The PRC barrel domain of the ribosome maturation factor RimM from Burkholderia thailandensis posed a problem of mixed chemistry. Its strands and loops presented aromatic and aliphatic side chains beside carboxylates and backbone groups, so a partner had to cover greasy surface without stranding polar atoms. Every structure and binding outcome described here was predicted by computation, and none was measured.

Target sequence: ADEFYWVDLIGLDVVNEAGVALGKVADMIDNGVHSIMRVEYPATGKDGRPTTGERLIPFVGVYVKAVEQAAGRIVVDWEADY

Starting 93-residue minibinder: SLHKKPSLLAGPKNPRKYRIVIKNAQKLLNYFRKNPGPGAKKGLEKLIDEIVAELPEDVRRDIKIMLMTIMQIILQAKSPEEAKRRVNALLAQ

This is the structural model for those sequences.
């Protein structure tokens, strides 16, 4: 089984299998069902000003395909736009 | 938390929270099957808020996070059938 300290995951880049950047891990959430990565990315608000977007990506093997600590990235099966 | 260790092979789930998530994931999938296309996100968000408002306060935050995650899986899917497969794959973990 793969085990990771949260401190080692926070700040890693998150990319999908197509190579599209999804953001950086800002936090790990424990909710009693699954651990969730809260991934933040630069976005544009309704007023046209910079804001921060958020993705909630479950930290489970169905969606997390690789944790490449030396490369500083996590590879996921997740879409950038939907 | 600096010392928390999440695992890809998750340990035992909270059975009460898990049952609530399973039950209400089906409601989200049924909604999407009936209401695909533009506006589905807003409709699912409203449904999630309605579900969460009826839950005991001690589980509301945790269930909302899980249902919002499930909504994101649904909205990525190319069809209601794919949405069901991908949600069930999460819930089987």
């Amino acid at each position: 089984a793969d085990e990771f300290y949260w401190v080692d995951l926070i700040g890693l880049d998150v990319v999908n299998e197509a190579g599209v950047a999804l953001g950086k891990v800002a936090d790990m959430i424990d909710n009693g069902v699954h651990s969730i990565m809260r991934v933040e990315y630069p976005a544009t608000g309704k007023d046209g000003r910079p804001t921060t977007g958020e993705r909630l990506i479950p930290f489970v093997g169905v969606y997390v395909k690789a944790v490449e600590q030396a490369a500083g990235r996590i590879v996921v099966d997740w879409e950038a736009d939907y | 938390s600096l010392h928390k260790k999440p695992s890809l092979l998750a340990g035992p789930k909270n059975p009460r929270k898990y049952r609530i998530v399973i039950k209400n994931a089906q409601k989200l999938l049924n909604y999407f099957r009936k209401n695909p296309g533009p506006g589905a996100k807003k409709g699912l968000e409203k449904l999630i808020d309605e579900i969460v408002a009826e839950l005991p306060e001690d589980v509301r935050r945790d269930i909302k996070i899980m249902l919002m995650t499930i909504m994101q899986i649904i909205l990525q899917a190319k069809s209601p059938e794919e949405a069901k497969r991908r949600v069930n794959a999460l819930l089987a973990q």

Each mutant was made from, and compared with, the best design so far, called the reference. All swaps were in the binder.

## Mutant 1: Lys4Arg and Gln72Met

Lys4, in the N-terminal loop, lay against target Trp6 and formed a salt bridge with Asp30. Gln72, in helix 3, touched target Leu56, Trp78 and Tyr82, hydrogen-bonding to the Leu56 backbone and to Tyr82. The pair was predicted to be strongly affinity-lowering. Arginine preserved the lysine's contacts, whereas methionine touched only Tyr82 and lost the hydrogen bonds, making it the likelier cause.

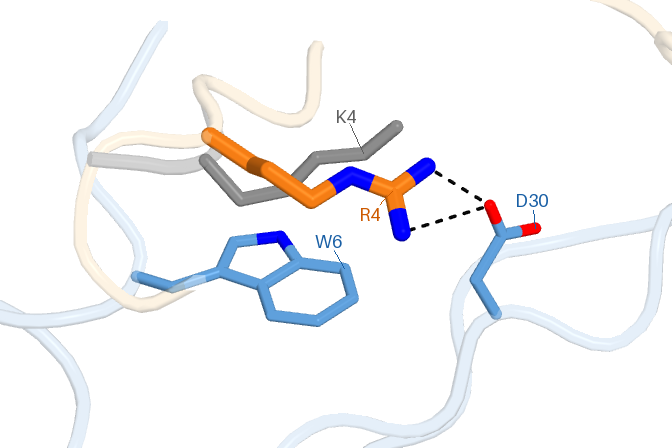
Lys4Arg beside target Trp6 and Asp30, with the old side chain gray, the new one orange and target residues blue. Only one of the repeated predictions is pictured each time, with dashes for its possible hydrogen bonds; a bond that most other predictions lack is treated as absent in the text.

## Mutant 2: Leu9Ile and Leu90Met

Loop residue Leu9 had no steady target contact; Leu90, in helix 4, rested against target His34 and Pro58. The computed verdict was strongly destabilizing for binding. Ile9 remained unengaged, and Met90 added target Tyr63 to the leucine's partners. These contacts did not explain the loss, and neither swap could be blamed alone.

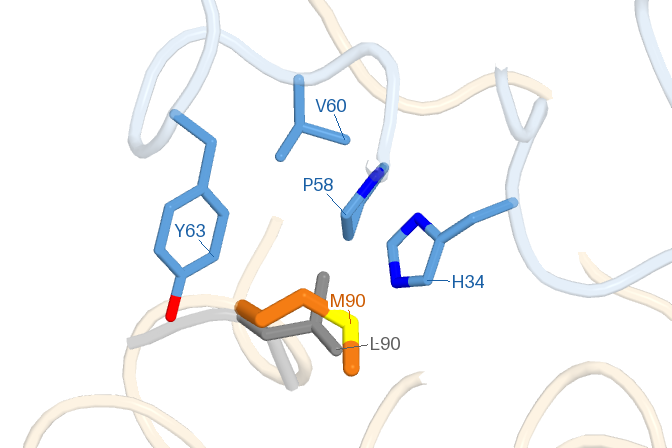
Leu90Met among target His34, Pro58, Val60 and Tyr63.

## Mutant 3: Gln72Leu and Gln93Arg

Gln72 bridged target Leu56 and Tyr82, and the terminal Gln93 touched target Val60 and Val62. With both swaps, the predicted complex was far weaker. No reliable binding geometry emerged, so new contacts could not be assigned. Leucine's inability to replace the amide's hydrogen bonds may have contributed.

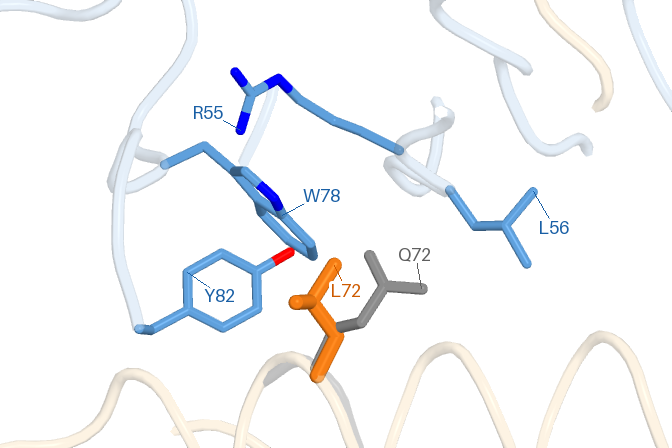
Gln72Leu, laid onto the earlier design's pose, near target Arg55, Leu56, Trp78 and Tyr82.

## Mutant 4: Ser1Asn and Thr69Val

Ser1 touched target Trp6, and Thr69, in helix 3, touched target Pro58. Our model suggested that the pair enhanced recognition, and this mutant became the reference. Asn1 still met Trp6, while Val69 reached target Ile36 and Leu56 as well as Pro58. Exchanging a hydroxyl for a methyl plausibly suited this nonpolar patch, although neither swap was tested alone.

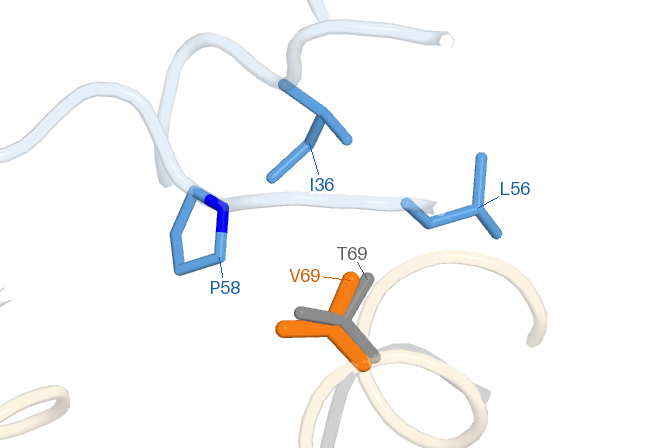
Thr69Val against target Ile36, Leu56 and Pro58.

## Mutant 5: Gln72Lys

Gln72 still hydrogen-bonded to target Leu56 and Tyr82. Its replacement was predicted to be affinity-lowering. Lysine lay along target Trp78 and Tyr82 but lost Leu56 and the hydrogen bonds. This isolated swap suggested that length and polarity were insufficient without the geometry of an amide, which can both donate and accept.

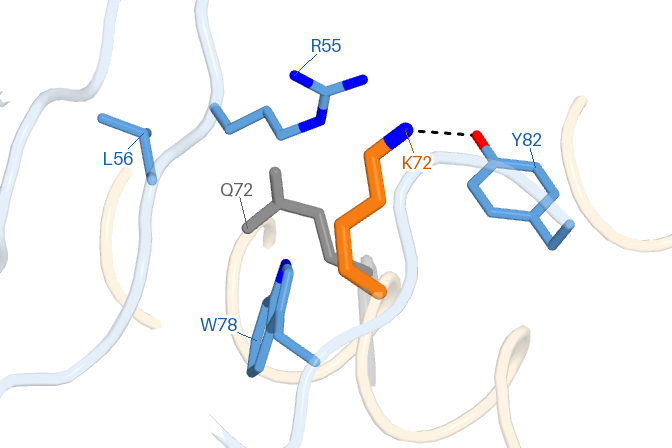
Gln72Lys near target Arg55, Leu56, Trp78 and Tyr82.

## Mutant 6: Gln72Met and Arg86Tyr

Gln72 linked target Leu56 and Tyr82, while Arg86, in helix 4, engaged target Tyr63 and formed a salt bridge with Asp77. For binding, the modelled verdict was strongly destabilizing. Met72 touched target Trp78 and Tyr82 without hydrogen bonding, and Tyr86 only grazed Tyr63. Losing polar anchors at both positions probably mattered, in unknown proportions.

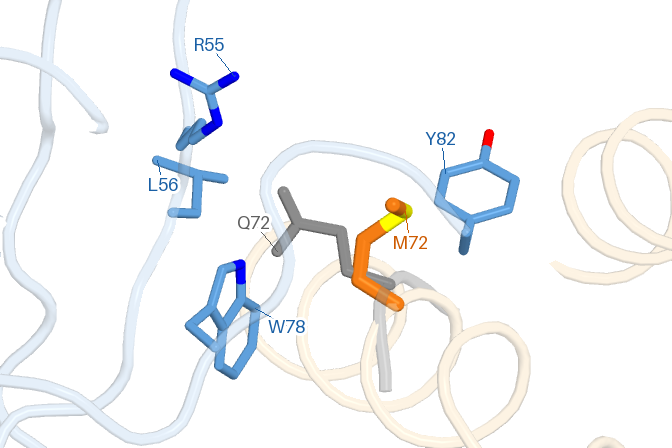
Gln72Met near target Arg55, Leu56, Trp78 and Tyr82.

## Mutant 7: Asp62His

Asp62, in helix 3, touched target Asn31. When histidine was introduced, predicted binding was about the same, and the reference stood. His62 added a hydrogen bond to the Asn31 backbone, which may merely have replaced one to water.

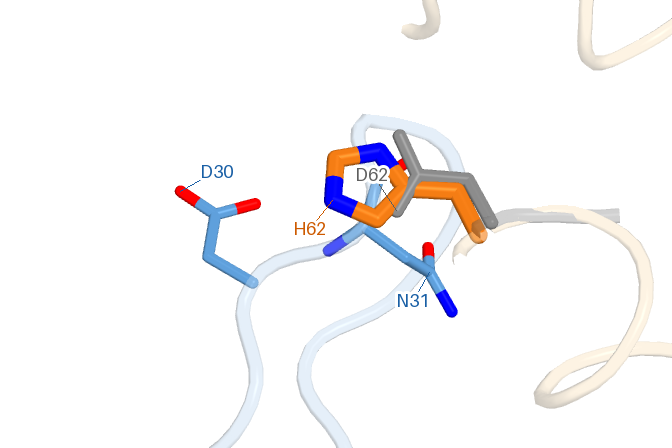
Asp62His beside target Asp30 and Asn31.

## Mutant 8: Leu90Gln

Leu90 sat against target His34 and Pro58. Our model suggested that glutamine greatly hindered recognition. It kept both partners and added a hydrogen bond to His34, while binder Arg86 lost its packing against target Tyr63. Together with the methionine mutant, this hinted that leucine's branched, nonpolar shape fitted better than a longer, flexible chain.

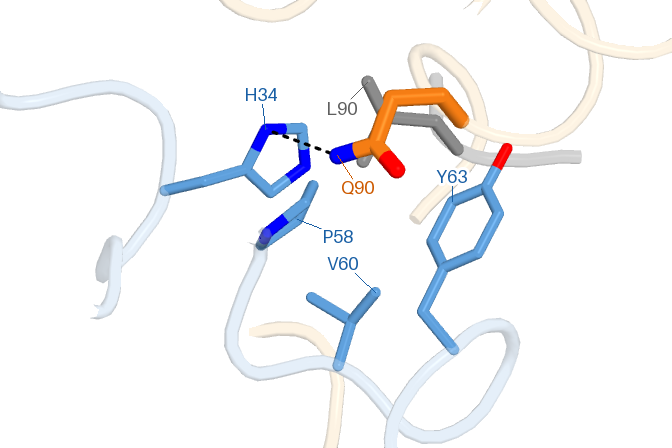
Leu90Gln among target His34, Pro58, Val60 and Tyr63.

## Mutant 9: Ala10Glu

Loop residue Ala10 only brushed target His34. The swap was predicted to be affinity-preserving and was not carried forward. Glutamate made equally marginal contact, its charge presumably remaining in solvent.

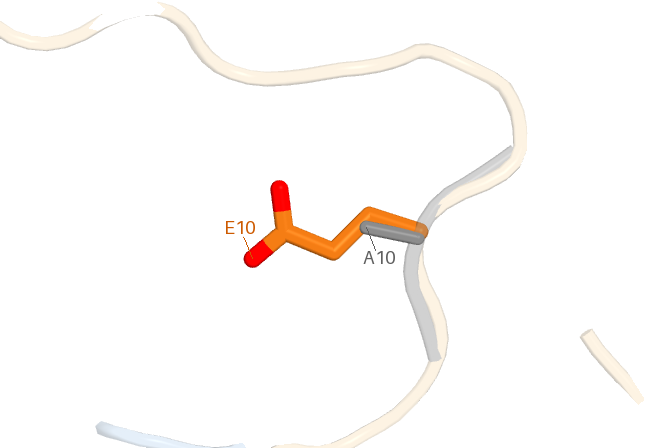
Ala10Glu, with no target residue close enough to be drawn.

## Mutant 10: Lys17Phe

Lys17, in helix 1, hydrogen-bonded to the backbone of target Asn31. The computed verdict on phenylalanine was destabilizing for binding. The ring touched target Asn31 and Val33 but could not supply that bond, and binder Lys13 lost its backbone bond to target Gly32. The latter also vanished in the harmless Asp62His mutant, so the missing lysine donor seemed the better explanation.

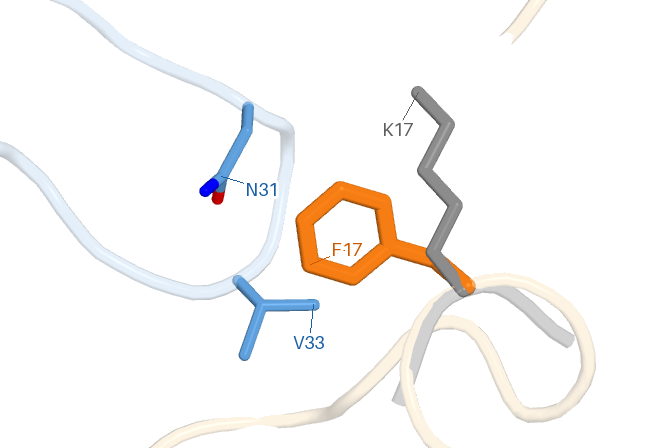
Lys17Phe beside target Asn31 and Val33.

## Mutant 11: Gln76Met

Gln76, in helix 3, lay against target Trp78, Glu79 and Tyr82 and hydrogen-bonded to the Glu79 backbone. With methionine, the modelled complex was about as tight, leaving the reference unchanged. Met76 kept the same neighbors without the bond. Surface coverage apparently sufficed here, unlike one helical turn away at position 72.

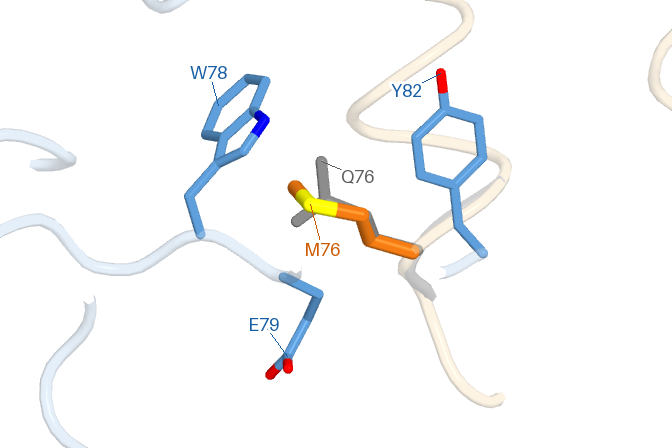
Gln76Met against target Trp78, Glu79 and Tyr82.

## Mutant 12: Arg61Gln and Leu75Met

In helix 3, Arg61 skimmed target Ile29 and Leu75 touched target Tyr82. Our model suggested that the pair left recognition essentially unaffected, and neither swap was kept. Gln61 made no steady contact and Met75 retained Tyr82, consistent with tolerant positions at the interface rim.

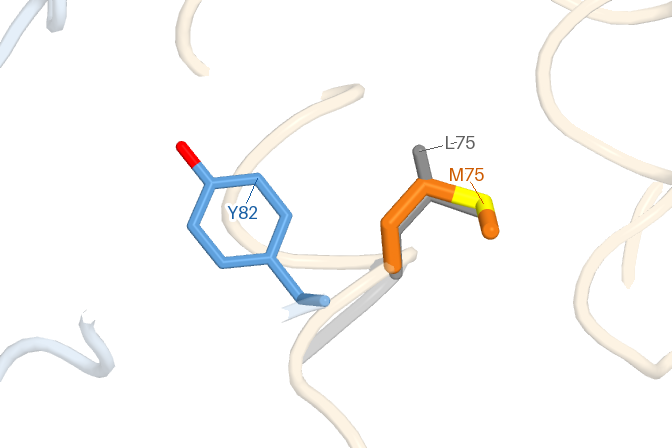
Leu75Met beside target Tyr82.

## Mutant 13: Lys4Ile and Val69Met

Lys4 held target Trp6 by packing and a backbone hydrogen bond, and paired with Asp30; Val69 covered target Ile36, Leu56 and Pro58. The combination was predicted to be strongly affinity-lowering. Ile4 lost its predecessor's contacts and touched target Phe59, while binder Pro6 lost its backbone bond to target Phe4. Met69 kept the valine's partners. A displaced N-terminal segment was a plausible cause, as was crowding by methionine.

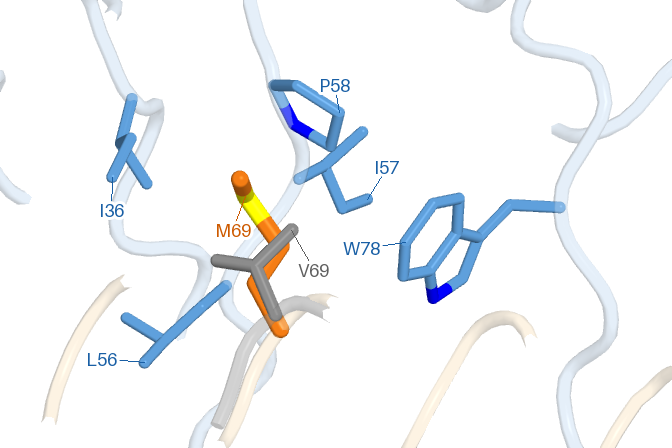
Val69Met among target Ile36, Leu56, Ile57, Pro58 and Trp78.

## Mutant 14: Pro6Val

Pro6, in the binder's first strand, formed a backbone hydrogen bond with target Phe4 and touched Trp6 and Phe59. The computed verdict was stabilizing for binding, and this mutant became the reference. Valine kept those contacts and reached target Ser35, although binder Lys4 lost its salt bridge. Freedom from proline's ring probably let the strand settle better against the target.

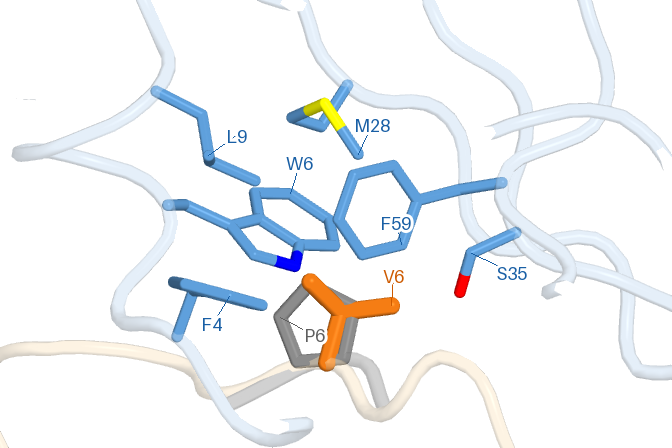
Pro6Val among target Phe4, Trp6, Leu9, Met28, Ser35 and Phe59.

## Mutant 15: Lys4Arg

Lys4 now engaged only target Trp6. When arginine was introduced alone, predicted binding was essentially no different, and lysine stayed. Arg4 restored the salt bridge to target Asp30, which therefore seemed to contribute little. Although the background differed, this strengthened the suspicion that Gln72Met had caused the first mutant's loss.

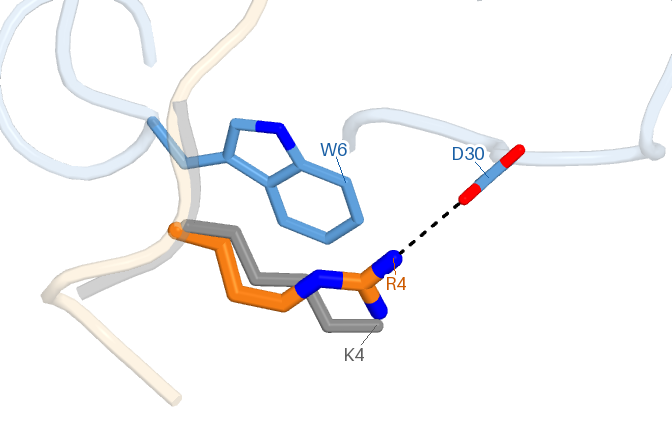
Lys4Arg beside target Trp6 and Asp30.

## Mutant 16: Val6Tyr and Ser7Lys

Val6 touched target Trp6, Ser35 and Phe59, and its strand neighbor Ser7 hydrogen-bonded to target Asp2. Our model suggested little effect on recognition, and the reference stood. Tyr6 kept the backbone bond to target Phe4, additionally reached Leu9 and Met28, and hydrogen-bonded to Asp30. Lys7 traded Asp2 for a salt bridge with target Glu3. Gains and losses may have cancelled, but position 6 apparently had room for a large side chain.

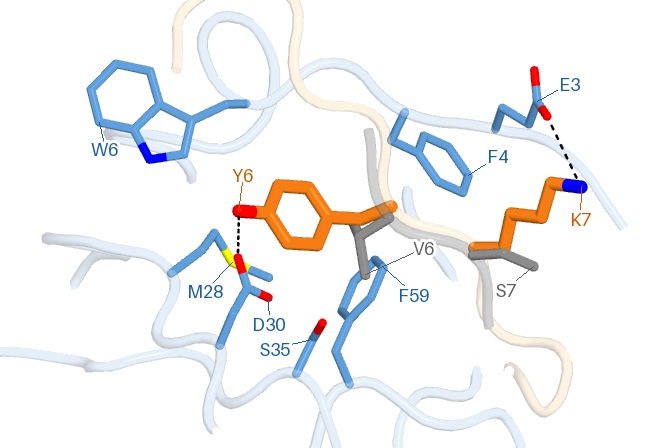
Val6Tyr and Ser7Lys near target Glu3, Phe4, Trp6, Met28, Asp30, Ser35 and Phe59.

## What the site asked of a binder

The best design was mutant 14, carrying Ser1Asn, Thr69Val and Pro6Val. It was predicted to bind far better than the starting design, with a confidently modelled interface.

Final sequence: NLHKKVSLLAGPKNPRKYRIVIKNAQKLLNYFRKNPGPGAKKGLEKLIDEIVAELPEDVRRDIKIMLMVIMQIILQAKSPEEAKRRVNALLAQ

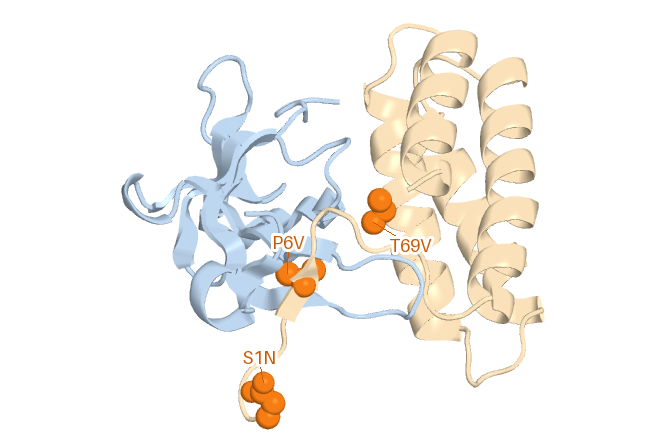
The whole final complex, with the target pale blue, the binder pale orange and side chains that differ from the start as orange spheres.

The predictions favored an N-terminal segment whose backbone paired with target Asp2, Phe4 and Trp6, with valine rather than proline at binder position 6. In helix 3, they favored a compact nonpolar residue at 69 against target Ile36, Leu56 and Pro58, though that evidence came from paired swaps. Glutamine at 72, bonding to target Leu56 and Tyr82, appeared essential among the residues tried. Leucine was preferred at 90, against target His34 and Pro58, and lysine at 17, as a donor to the target Asn31 backbone. Arg86 opposite target Asp77 seemed worth keeping, while binder Leu8, Met66 and Ile73 supplied nonpolar contacts that went untested.

Binder positions 10, 61, 62, 75 and 76 tolerated the swaps tried. The predictions argued against replacing the donors at 17 and 72 with grease, putting a polar chain at 90, disturbing the backbone pairing, or assuming that an extra hydrogen bond or salt bridge would tighten the complex.